# Designing a minibinder against an SDR family oxidoreductase

An arginine stands on a loop just past an alanine-rich helix of the target, an SDR family oxidoreductase from Pseudomonadota. A 91-residue minibinder is modelled against that helix and the strand beside it. Every structure and outcome here is a computed prediction, with no binding measured.

Target: MEQRVAIITGGLRGLGRAMAFGLAREGHHVLAIGHIDADIAAVVAEAAAARPKGQILPLAADLRRPADCDRVVAMAVSRFGGVHILVNNAGLTFTTIDPARFRRAEPQKFWQVPDDIVRAVIETNYTAADQMARRVAPMMVEQGWGGIVNVTTKLDTMNRPHTSPYGASKAALEMATEVWAKEVEGTGLTVNIVNPGAGANTPGIAEEMRAMSREGRAPPLVEPDEMVPPLLYVVSREADSVNGWRFDANLWDRSLPPAEAAHRAGRPAGFELHAQPG

Starting binder: GDDDDDDEEVLENIEEVNKILIDAIKNDDEDLPTLVEKFVVFIESFVYAKSKALEPLVKAFKDIMKEFKKELKKELGDDMYEKIEAFLNKV

Predicted structure:
């Protein structure tokens, strides 16, 4: 496997941390981004213990700020010589939007979500991802190769009642993935989606959700490491022609060859639009 | 409160890092030069971030470099050790 340089947003916890270590075990260098300094110490300790072949470099940055995006890209170039993989994984979830959601008698209506939460969700889940993608894509085109991987969510989560603004933010990134994939055709870049496919077992998950999963009232939780096999595939040379696809980790059969697992677990990114009249 | 819990988590991770580095030094771990270089890259990047929460981690690494100077010079070579020491003195 050729050694590559990855930037992973939201890479200091949960899914992103598992993906960072997954790439590093394969010998890739990873710049793992978050905003909580305590998470940096934890990643440093885990890396010292596990000693992956590649380096994981944790860094605090707020990717809603263009200057921070510039600084993150410059760091990857100065320390590792380039950027070959971008994983847009950072996001605000229902735990941030409505921490009390499992204790409410009635779910929040969209007009009950505070304005500043709406802005934060859109900026974090969509704007930051776009800001990173637009900075790395020109470099990847010049290199003749690059992989952009977006973490969105299940399609039915995007349009279910009481998912605003989260659903809208992920739908924006889902559609952007389809558009970006079309624009990069012929450049050597690919743009794909990797999702857990169900609720993920991460530190921020609500205990009520864990209980629902244990009791069979919700699907089994997806372990963060399950993100690694589909991620490794979509950024591999075997997947150089895989562009504009989405893969759910919980559908990935590790007993199959990667290309066959991808065929079974994957489908085109984006949305089926309603038919136009006439 | 919550700030105290974050400080305890940081200190716990610093203790783990210290143990790992000290064990590598004492056991003449063949990967020690690589491990030290990775920590130097981290320290350099962290200094530019200027985070007060991680200052104890930087200090712990400085202390280990000083305490195990003889062993580290043996494993890294004098030139490399002195370059790292000069960098850490400016941090």
């Amino acid at each position: 496997m050729e050694q590559r340089v990855a930037i992973i947003t939201g890479g200091l916890r949960g899914l992103g941390r598992a993906m960072a270590f997954g790439l590093a075990r394969e010998g890739h260098h990873v710049l793992a981004i978050g905003h909580i300094d305590a998470d940096i110490a934890a990643v440093v300790a885990e890396a010292a213990a596990a000693r992956p072949k590649g380096q994981i470099l944790p860094l605090a940055a707020d990717l809603r700020r263009p200057a921070d995006c510039d600084r993150v890209v410059a760091m990857a170039v100065s320390r590792f010589g380039g950027v070959h993989i971008l994983v847009n994984n950072a996001g605000l979830t229902f735990t941030t939007i409505d921490p009390a959601r499992f204790r409410r008698a009635e779910p929040q209506k969209f007009w009950q979500v505070p304005d500043d939460i709406v802005r934060a969700v859109i900026e974090t889940n969509y704007t930051a991802a776009d800001q990173m993608a637009r900075r790395v894509a020109p470099m990847m085109v010049e290199q003749g190769w690059g992989g952009i991987v977006n973490v969105t969510t299940k399609l039915d989560t995007m349009n279910r009642p009481h998912t605003s603004p989260y659903g809208a933010s992920k739908a924006a990134l889902e559609m952007a993935t389809e558009v970006w994939a079309k624009e990069v055709e012929g450049t050597g870049l690919t743009v794909n989606i990797v999702n857990p496919g169900a609720g993920a077992n991460t530190p921020g998950i609500a205990e009520e959700m864990r209980a629902m999963s244990r009791e069979g009232r919700a699907p089994p939780l997806v372990e963060p490491d399950e993100m690694v096999p589909p991620l490794l595939y979509v950024v591999s040379r075997e997947a150089d022609s895989v562009n504009g696809w989405r893969f759910d980790a919980n559908l990935w059969d590790r007993s199959l060859p990667p290309a066959e697992a991808a065929h079974r677990a994957g489908r085109p990114a984006g949305f089926e639009l309603h038919a136009q009249p006439g | 409160g919550d700030d105290d819990d974050d400080d305890e988590e940081v200190l716990e991770n610093i203790e783990e890092v210290n143990k790992i580095l000290i064990d590598a030094i004492k056991n003449d771990d063949e990967d020690l030069p690589t491990l030290v270089e990775k920590f130097v890259v981290f320290i350099e990047s962290f200094v530019y971030a200027k985070s007060k929460a991680l200052e104890p981690l930087v200090k712990a690494f400085k202390d280990i470099m000083k305490e195990f100077k003889k062993e580290l010079k043996k494993e890294l070579g004098d030139d490399m050790y002195e370059k790292i020491e000069a960098f850490l003195n400016k941090v």

Mutations are always in the binder, and each design is compared with the parent sequence, the best one so far.

## The strand and the helix end

Q: Binder Val41 rests on target Gln55 and Leu57, while binder Asp31 and Leu57 graze target Arg51 and Val44, respectively. Would p.Asp31Asn + p.Val41Ile + p.Leu57Pro make the complex more or less stable?

A: Much less stable, by prediction. No reliable binding mode emerges. Proline may disrupt the binder's third helix, though its effect is not isolated.

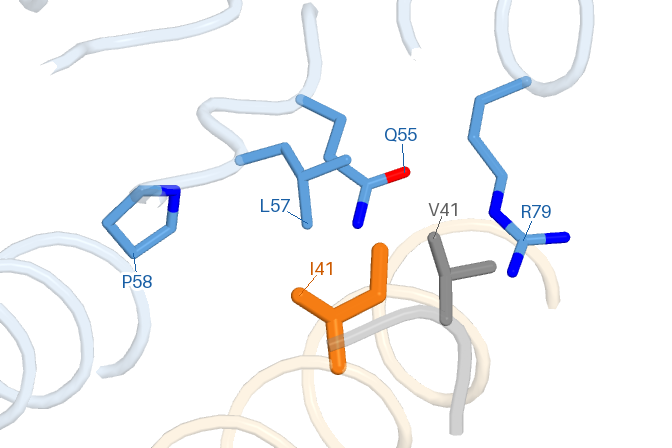
The variant's p.Val41Ile, laid onto the parent's pose near target Gln55, Leu57, Pro58 and Arg79, with the old side chain gray, the new one orange and target residues blue. Throughout, dashed lines are the polar contacts of just the one model drawn; the discussion ignores those that don't recur across predictions.

Q: Binder Glu16 brushes target Ala45 and Ala49. Is the p.Glu16Lys variant a stronger or weaker binder than its parent?

A: A stronger one in the model, and it becomes the parent sequence. Lys16 only skims target Ala45, so its own contacts do not explain the gain. Elsewhere, binder Asp6 and Glu9 now meet target Ala38, and Val10 reaches target Asp37, suggesting that the first helix settles differently.

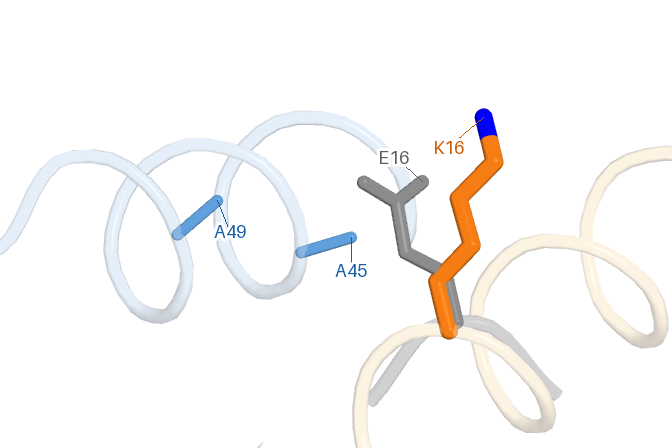
The p.Glu16Lys mutation beside target Ala45 and Ala49.

## Along the alanine-rich helix

Q: Binder Glu9 lies against target Ala38, Asn13 against target Ala41, Ala42 and Ala45, and Ala53 against target Asp37. Tighter or looser binding after p.Glu9Leu + p.Asn13Phe + p.Ala53Leu?

A: Far looser, the prediction says, with no dependable placement of the binder. Alanines leave little recess for large side chains, so crowding is plausible, but no single mutation can be blamed.

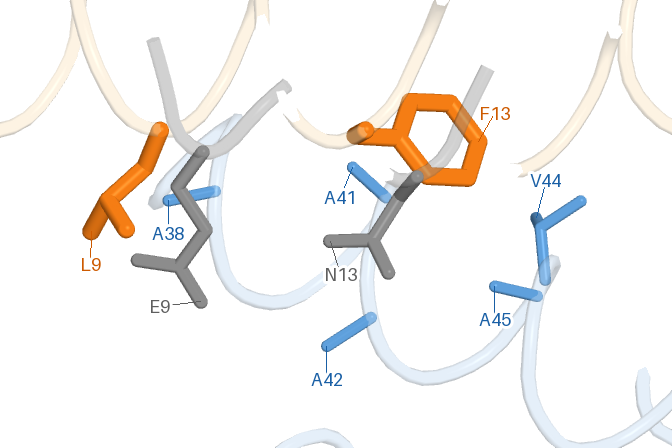
The p.Asn13Phe and p.Glu9Leu mutations near target Ala38, Ala41, Ala42 and Ala45.

Q: Binder Val41 contacts target Gln55 and Leu57. Binder Ser51 hydrogen-bonds to target Asp37, which Ala53 also touches. What does p.Val41Gln + p.Ser51Tyr + p.Ala53Met do to binding?

A: It sharply impairs predicted binding, leaving the complex ill-defined. Tyrosine probably cannot reproduce serine's short-reach hydrogen bond, although either other mutation could contribute.

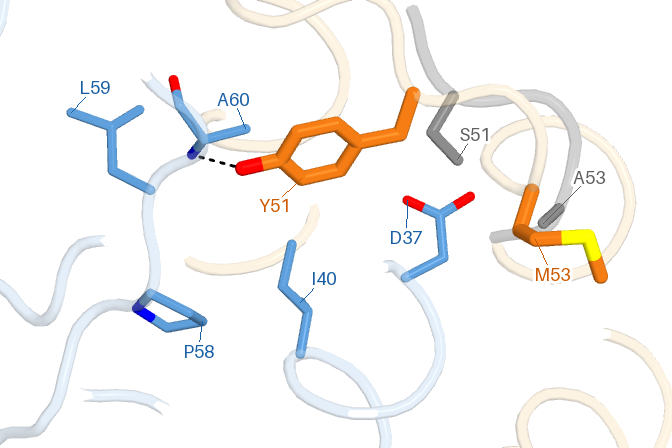
The p.Ser51Tyr and p.Ala53Met mutations near target Asp37, Ile40 and Leu59.

Q: Binder Val10 touches target Asp37, Ala38 and Ala41, and Asn13 covers the alanine patch. Binder Lys38 hydrogen-bonds with target Pro52, Gly54 and Gln55. Does p.Val10Met + p.Asn13Trp + p.Lys38Val leave binding better or worse?

A: Much worse, as computed. The model finds no convincing arrangement. Added bulk against the target helix and removal of lysine's amino group are both possible causes.

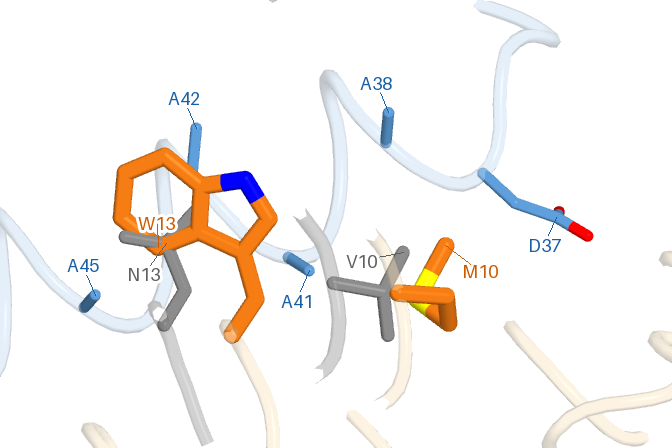
The p.Asn13Trp and p.Val10Met mutations facing target Asp37, Ala38, Ala41 and Ala45.

Q: Binder Asn13 spans target Ala41, Ala42 and Ala45. What happens to binding in the p.Asn13Gly variant?

A: It is predicted to fall steeply, and the binder has no settled position. Glycine offers no side chain and tends to loosen helices. Excess bulk therefore cannot be the only hazard here: the position seems to need a particular fit.

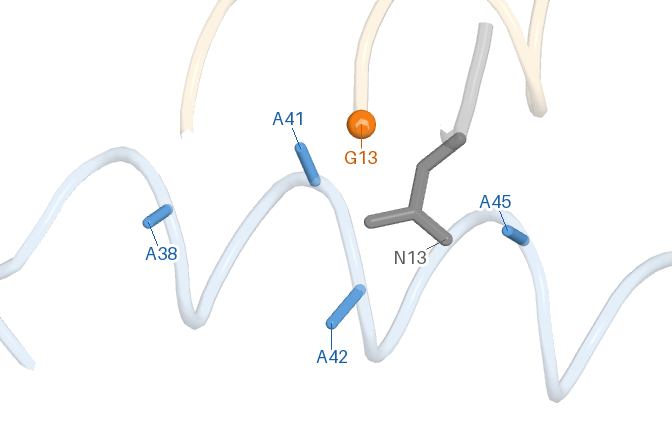
The p.Asn13Gly mutation opposite target Ala38, Ala41, Ala42 and Ala45.

## Both ends of the target helix

Q: Binder Asp6 touches target Ala38, and Val10 touches target Asp37, Ala38 and Ala41. Binder Lys38 bonds to the target backbone at Pro52 and Gly54, and through its own backbone to Gln55. Would p.Asp6Asn + p.Val10Thr + p.Lys38Tyr make the complex more or less stable?

A: More stable in the prediction, and all three mutations pass into the parent sequence. Asn6 stays on target Ala38, while Thr10 hydrogen-bonds to that residue's backbone. Tyr38 gives up the hydrogen bonds of lysine to lie on target Ala47 and Ala48.

The surroundings shift too. Binder Glu37 forms a salt bridge with target Arg79, Leu35 reaches target Arg51, and Phe42 meets target Ala41. Binder Phe39, Val41 and Phe42 lose target Val44, Gln55 and Pro58, respectively. Threonine adds a hydroxyl to a valine-like shape, and a flat ring suits exposed methyl groups, but the credit belongs to the set.

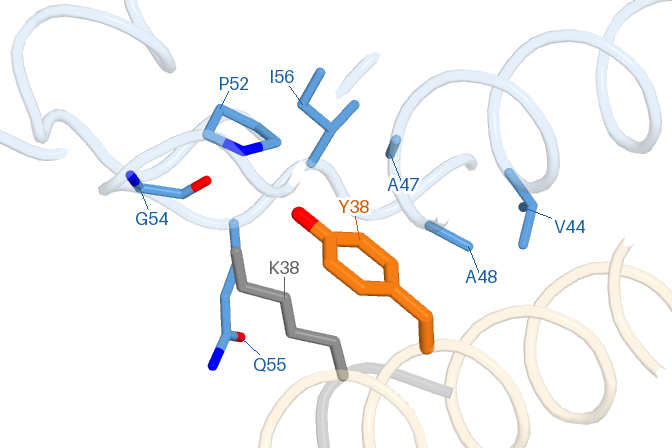
The p.Lys38Tyr mutation, with the old binder laid onto the new pose, near target Ala47, Ala48, Pro52, Gly54 and Gln55.

Q: Binder Glu9 sits against target Ala38. Is the p.Glu9Phe variant a stronger or weaker binder than its parent?

A: A far weaker one, by prediction, with no trustworthy docking. This exposed spot may suit a flexible, charged side chain better than a hydrophobic one, which would also fit the earlier design containing Leu9.

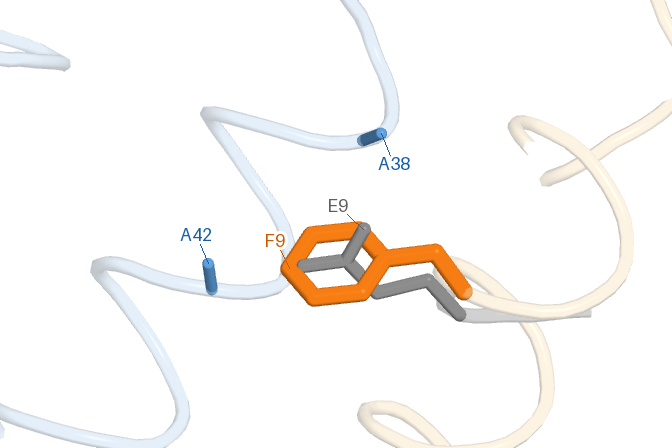
The p.Glu9Phe mutation near target Ala38 and Ala42.

## The arginine flanks and the ground between

Q: Binder Tyr48 leans on target Leu59 and Met75. Tighter or looser binding after p.Tyr48Lys?

A: Much looser in the model. Lys48 brings a positive charge close to target Arg71, and the contacts of binder Glu9 with target Ala38 and Ser45 with target Pro58 disappear. Repulsion probably compounds the loss of a ring covering hydrophobic surface.

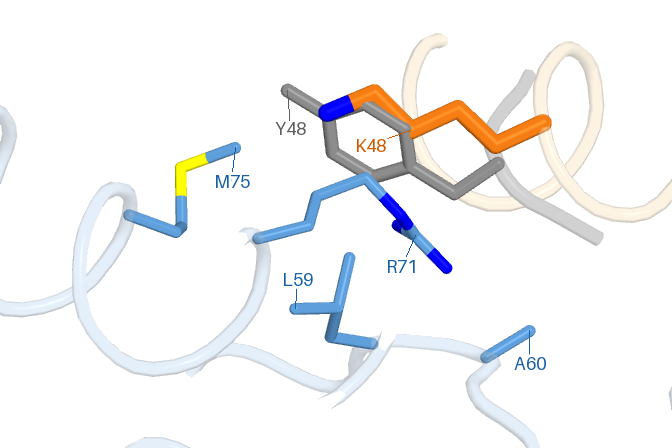
The p.Tyr48Lys mutation near target Leu59, Arg71 and Met75.

Q: Binder Thr10 hydrogen-bonds to the backbone of target Ala38. Binder Asp31 and Glu44 form salt bridges with target Arg51 and Arg79, respectively. What does p.Thr10Ser + p.Asp31Glu + p.Glu44Gln do to binding?

A: It impairs predicted binding. Ser10 makes only glancing contact, Glu31 keeps its salt bridge, and Gln44 touches target Arg79 without a charge pair. New contacts, including a hydrogen bond from binder Tyr38 to the backbone of target Pro52, apparently do not compensate. Threonine's methyl and glutamate's charge may each matter, but they are not tested separately.

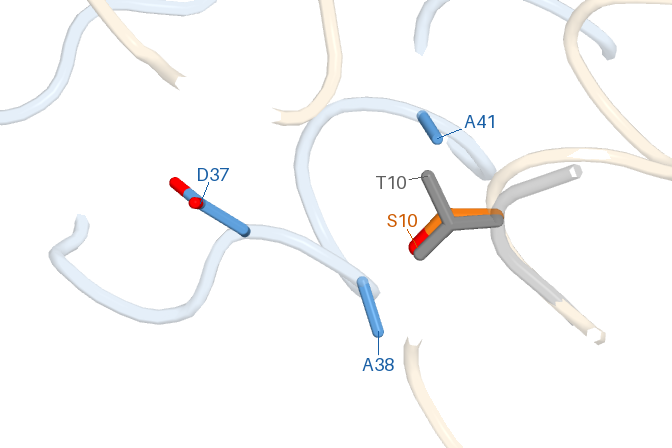
The p.Thr10Ser mutation beside target Asp37, Ala38 and Ala41.

Q: Binder Ile20 covers target Ala48 and Ala49. Does p.Ile20Val leave binding better or worse?

A: Far worse, as computed. Val20 reaches only target Ala48. Binder Asp31 no longer nestles against target Arg51, although Tyr38 gains target Gln55. Small target side chains probably cannot fill the gap left by removing even one carbon.

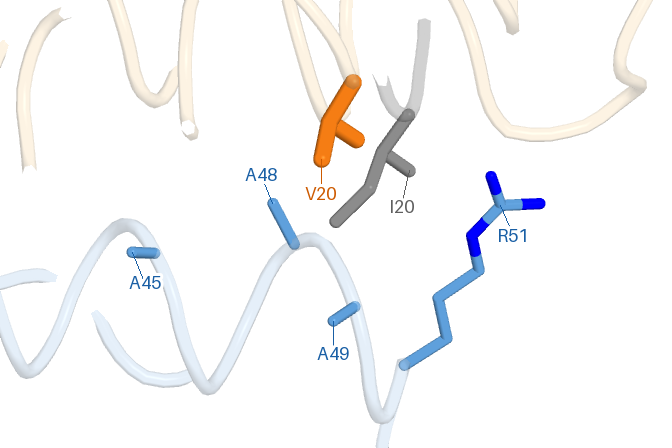
The p.Ile20Val mutation near target Ala45, Ala48, Ala49 and Arg51.

Q: Binder Phe42 lies on target Ala41 and Val44, Glu44 pairs with target Arg79, and Phe46 lies on target Asp37 and Ile40. What happens to binding in the p.Phe42Leu + p.Glu44Tyr + p.Phe46Ala variant?

A: It is expected to drop greatly. Leu42 contacts target Ile40 and Val44, Tyr44 just grazes target Leu59, and Ala46 makes no lasting contact. Binder Glu9 and Thr10 also lose their hold on target Ala38. Less hydrophobic cover and a missing salt bridge are plausible joint causes.

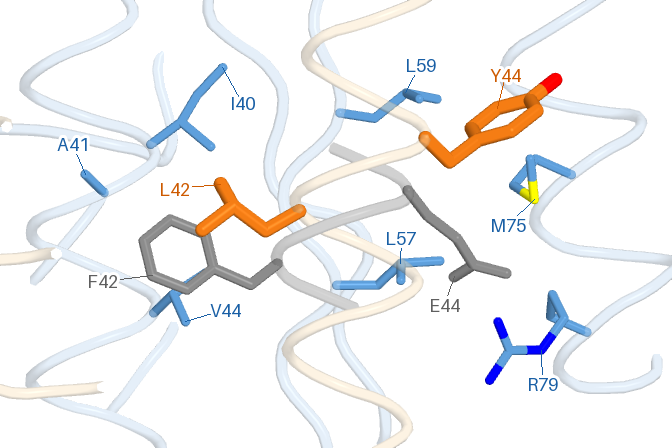
The p.Phe42Leu and p.Glu44Tyr mutations near target Ile40, Val44, Leu59 and Arg79.

## The alanine patch and the loop

Q: Binder Asn13 still bridges target Ala41, Ala42 and Ala45. Would p.Asn13Ile make the complex more or less stable?

A: Much less stable, by prediction. Ile13 keeps target Ala41 and Ala42 but misses Ala45, while binder Asn6 and Ser45 lose contacts with target Ala38 and Pro58. With glycine also faring poorly, asparagine's shape and polarity seem to count for more than hydrophobicity.

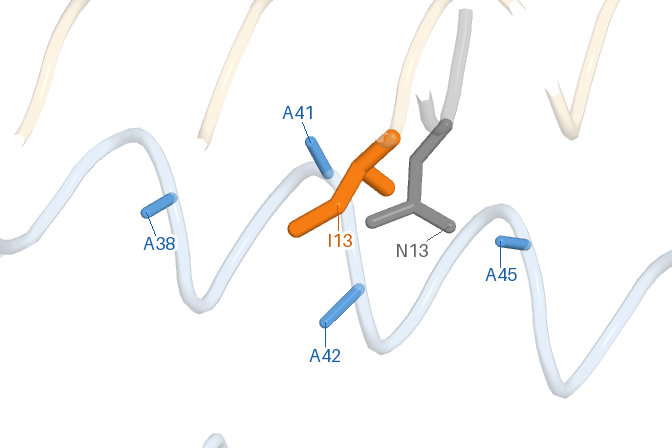
The p.Asn13Ile mutation facing target Ala38, Ala41, Ala42 and Ala45.

Q: Binder Glu9 touches target Ala38, Asn13 sits on the alanine patch, and Asp29 forms a salt bridge with target Arg51. Is the p.Glu9Trp + p.Asn13Trp + p.Asp29Tyr variant a stronger or weaker binder than its parent?

A: A far weaker one in the model, which cannot place it with any assurance. That agrees with the other replacements at positions 9 and 13, so the cost of removing Asp29's charge remains unknown.

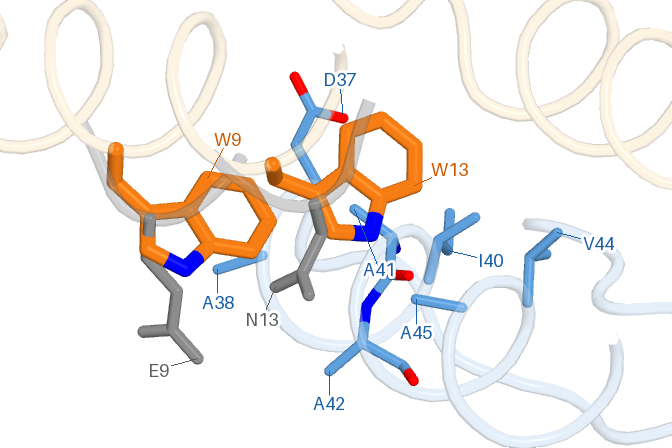
The variant's p.Asn13Trp and p.Glu9Trp, laid onto the parent's pose near target Ala38, Ala41, Ala42 and Ala45.

## What the target wants

The best design carries p.Asp6Asn + p.Val10Thr + p.Glu16Lys + p.Lys38Tyr. It is predicted to bind far better than the starting binder, through a confidently modelled interface.

Final binder: GDDDDNDEETLENIEKVNKILIDAIKNDDEDLPTLVEYFVVFIESFVYAKSKALEPLVKAFKDIMKEFKKELKKELGDDMYEKIEAFLNKV

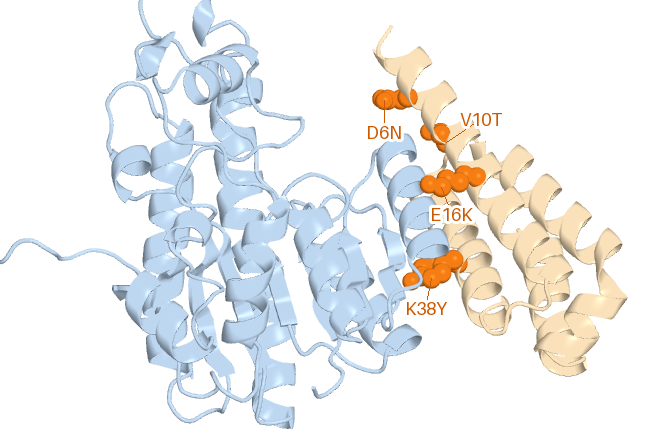
The final complex, with the target pale blue, the binder pale orange and side chains that differ from the start as orange spheres.

Along the target's alanine-rich helix, the predictions favor a close fit from binder Glu9, Asn13 and Ile20. Beside target Leu59 and Met75, they favor Tyr48 over lysine, and they prefer lysine to glutamate at binder position 16. Single mutations support each of these choices.

As a group, they also favor binder Asn6 and Thr10 at target Ala38, with Tyr38 over target Ala47 and Ala48. The modelled interface further uses binder Phe42 and Phe46 as hydrophobic cover and Ser51 as a hydrogen-bond partner for target Asp37. Acidic side chains meet the flanking arginines: binder Asp29 and Asp31 at target Arg51, and Glu37 and Glu44 at target Arg79. None of these is tested alone.

The predictions argue against large hydrophobic groups at binder position 9, replacing Asn13, shortening Ile20, and placing a positive charge near target Arg71.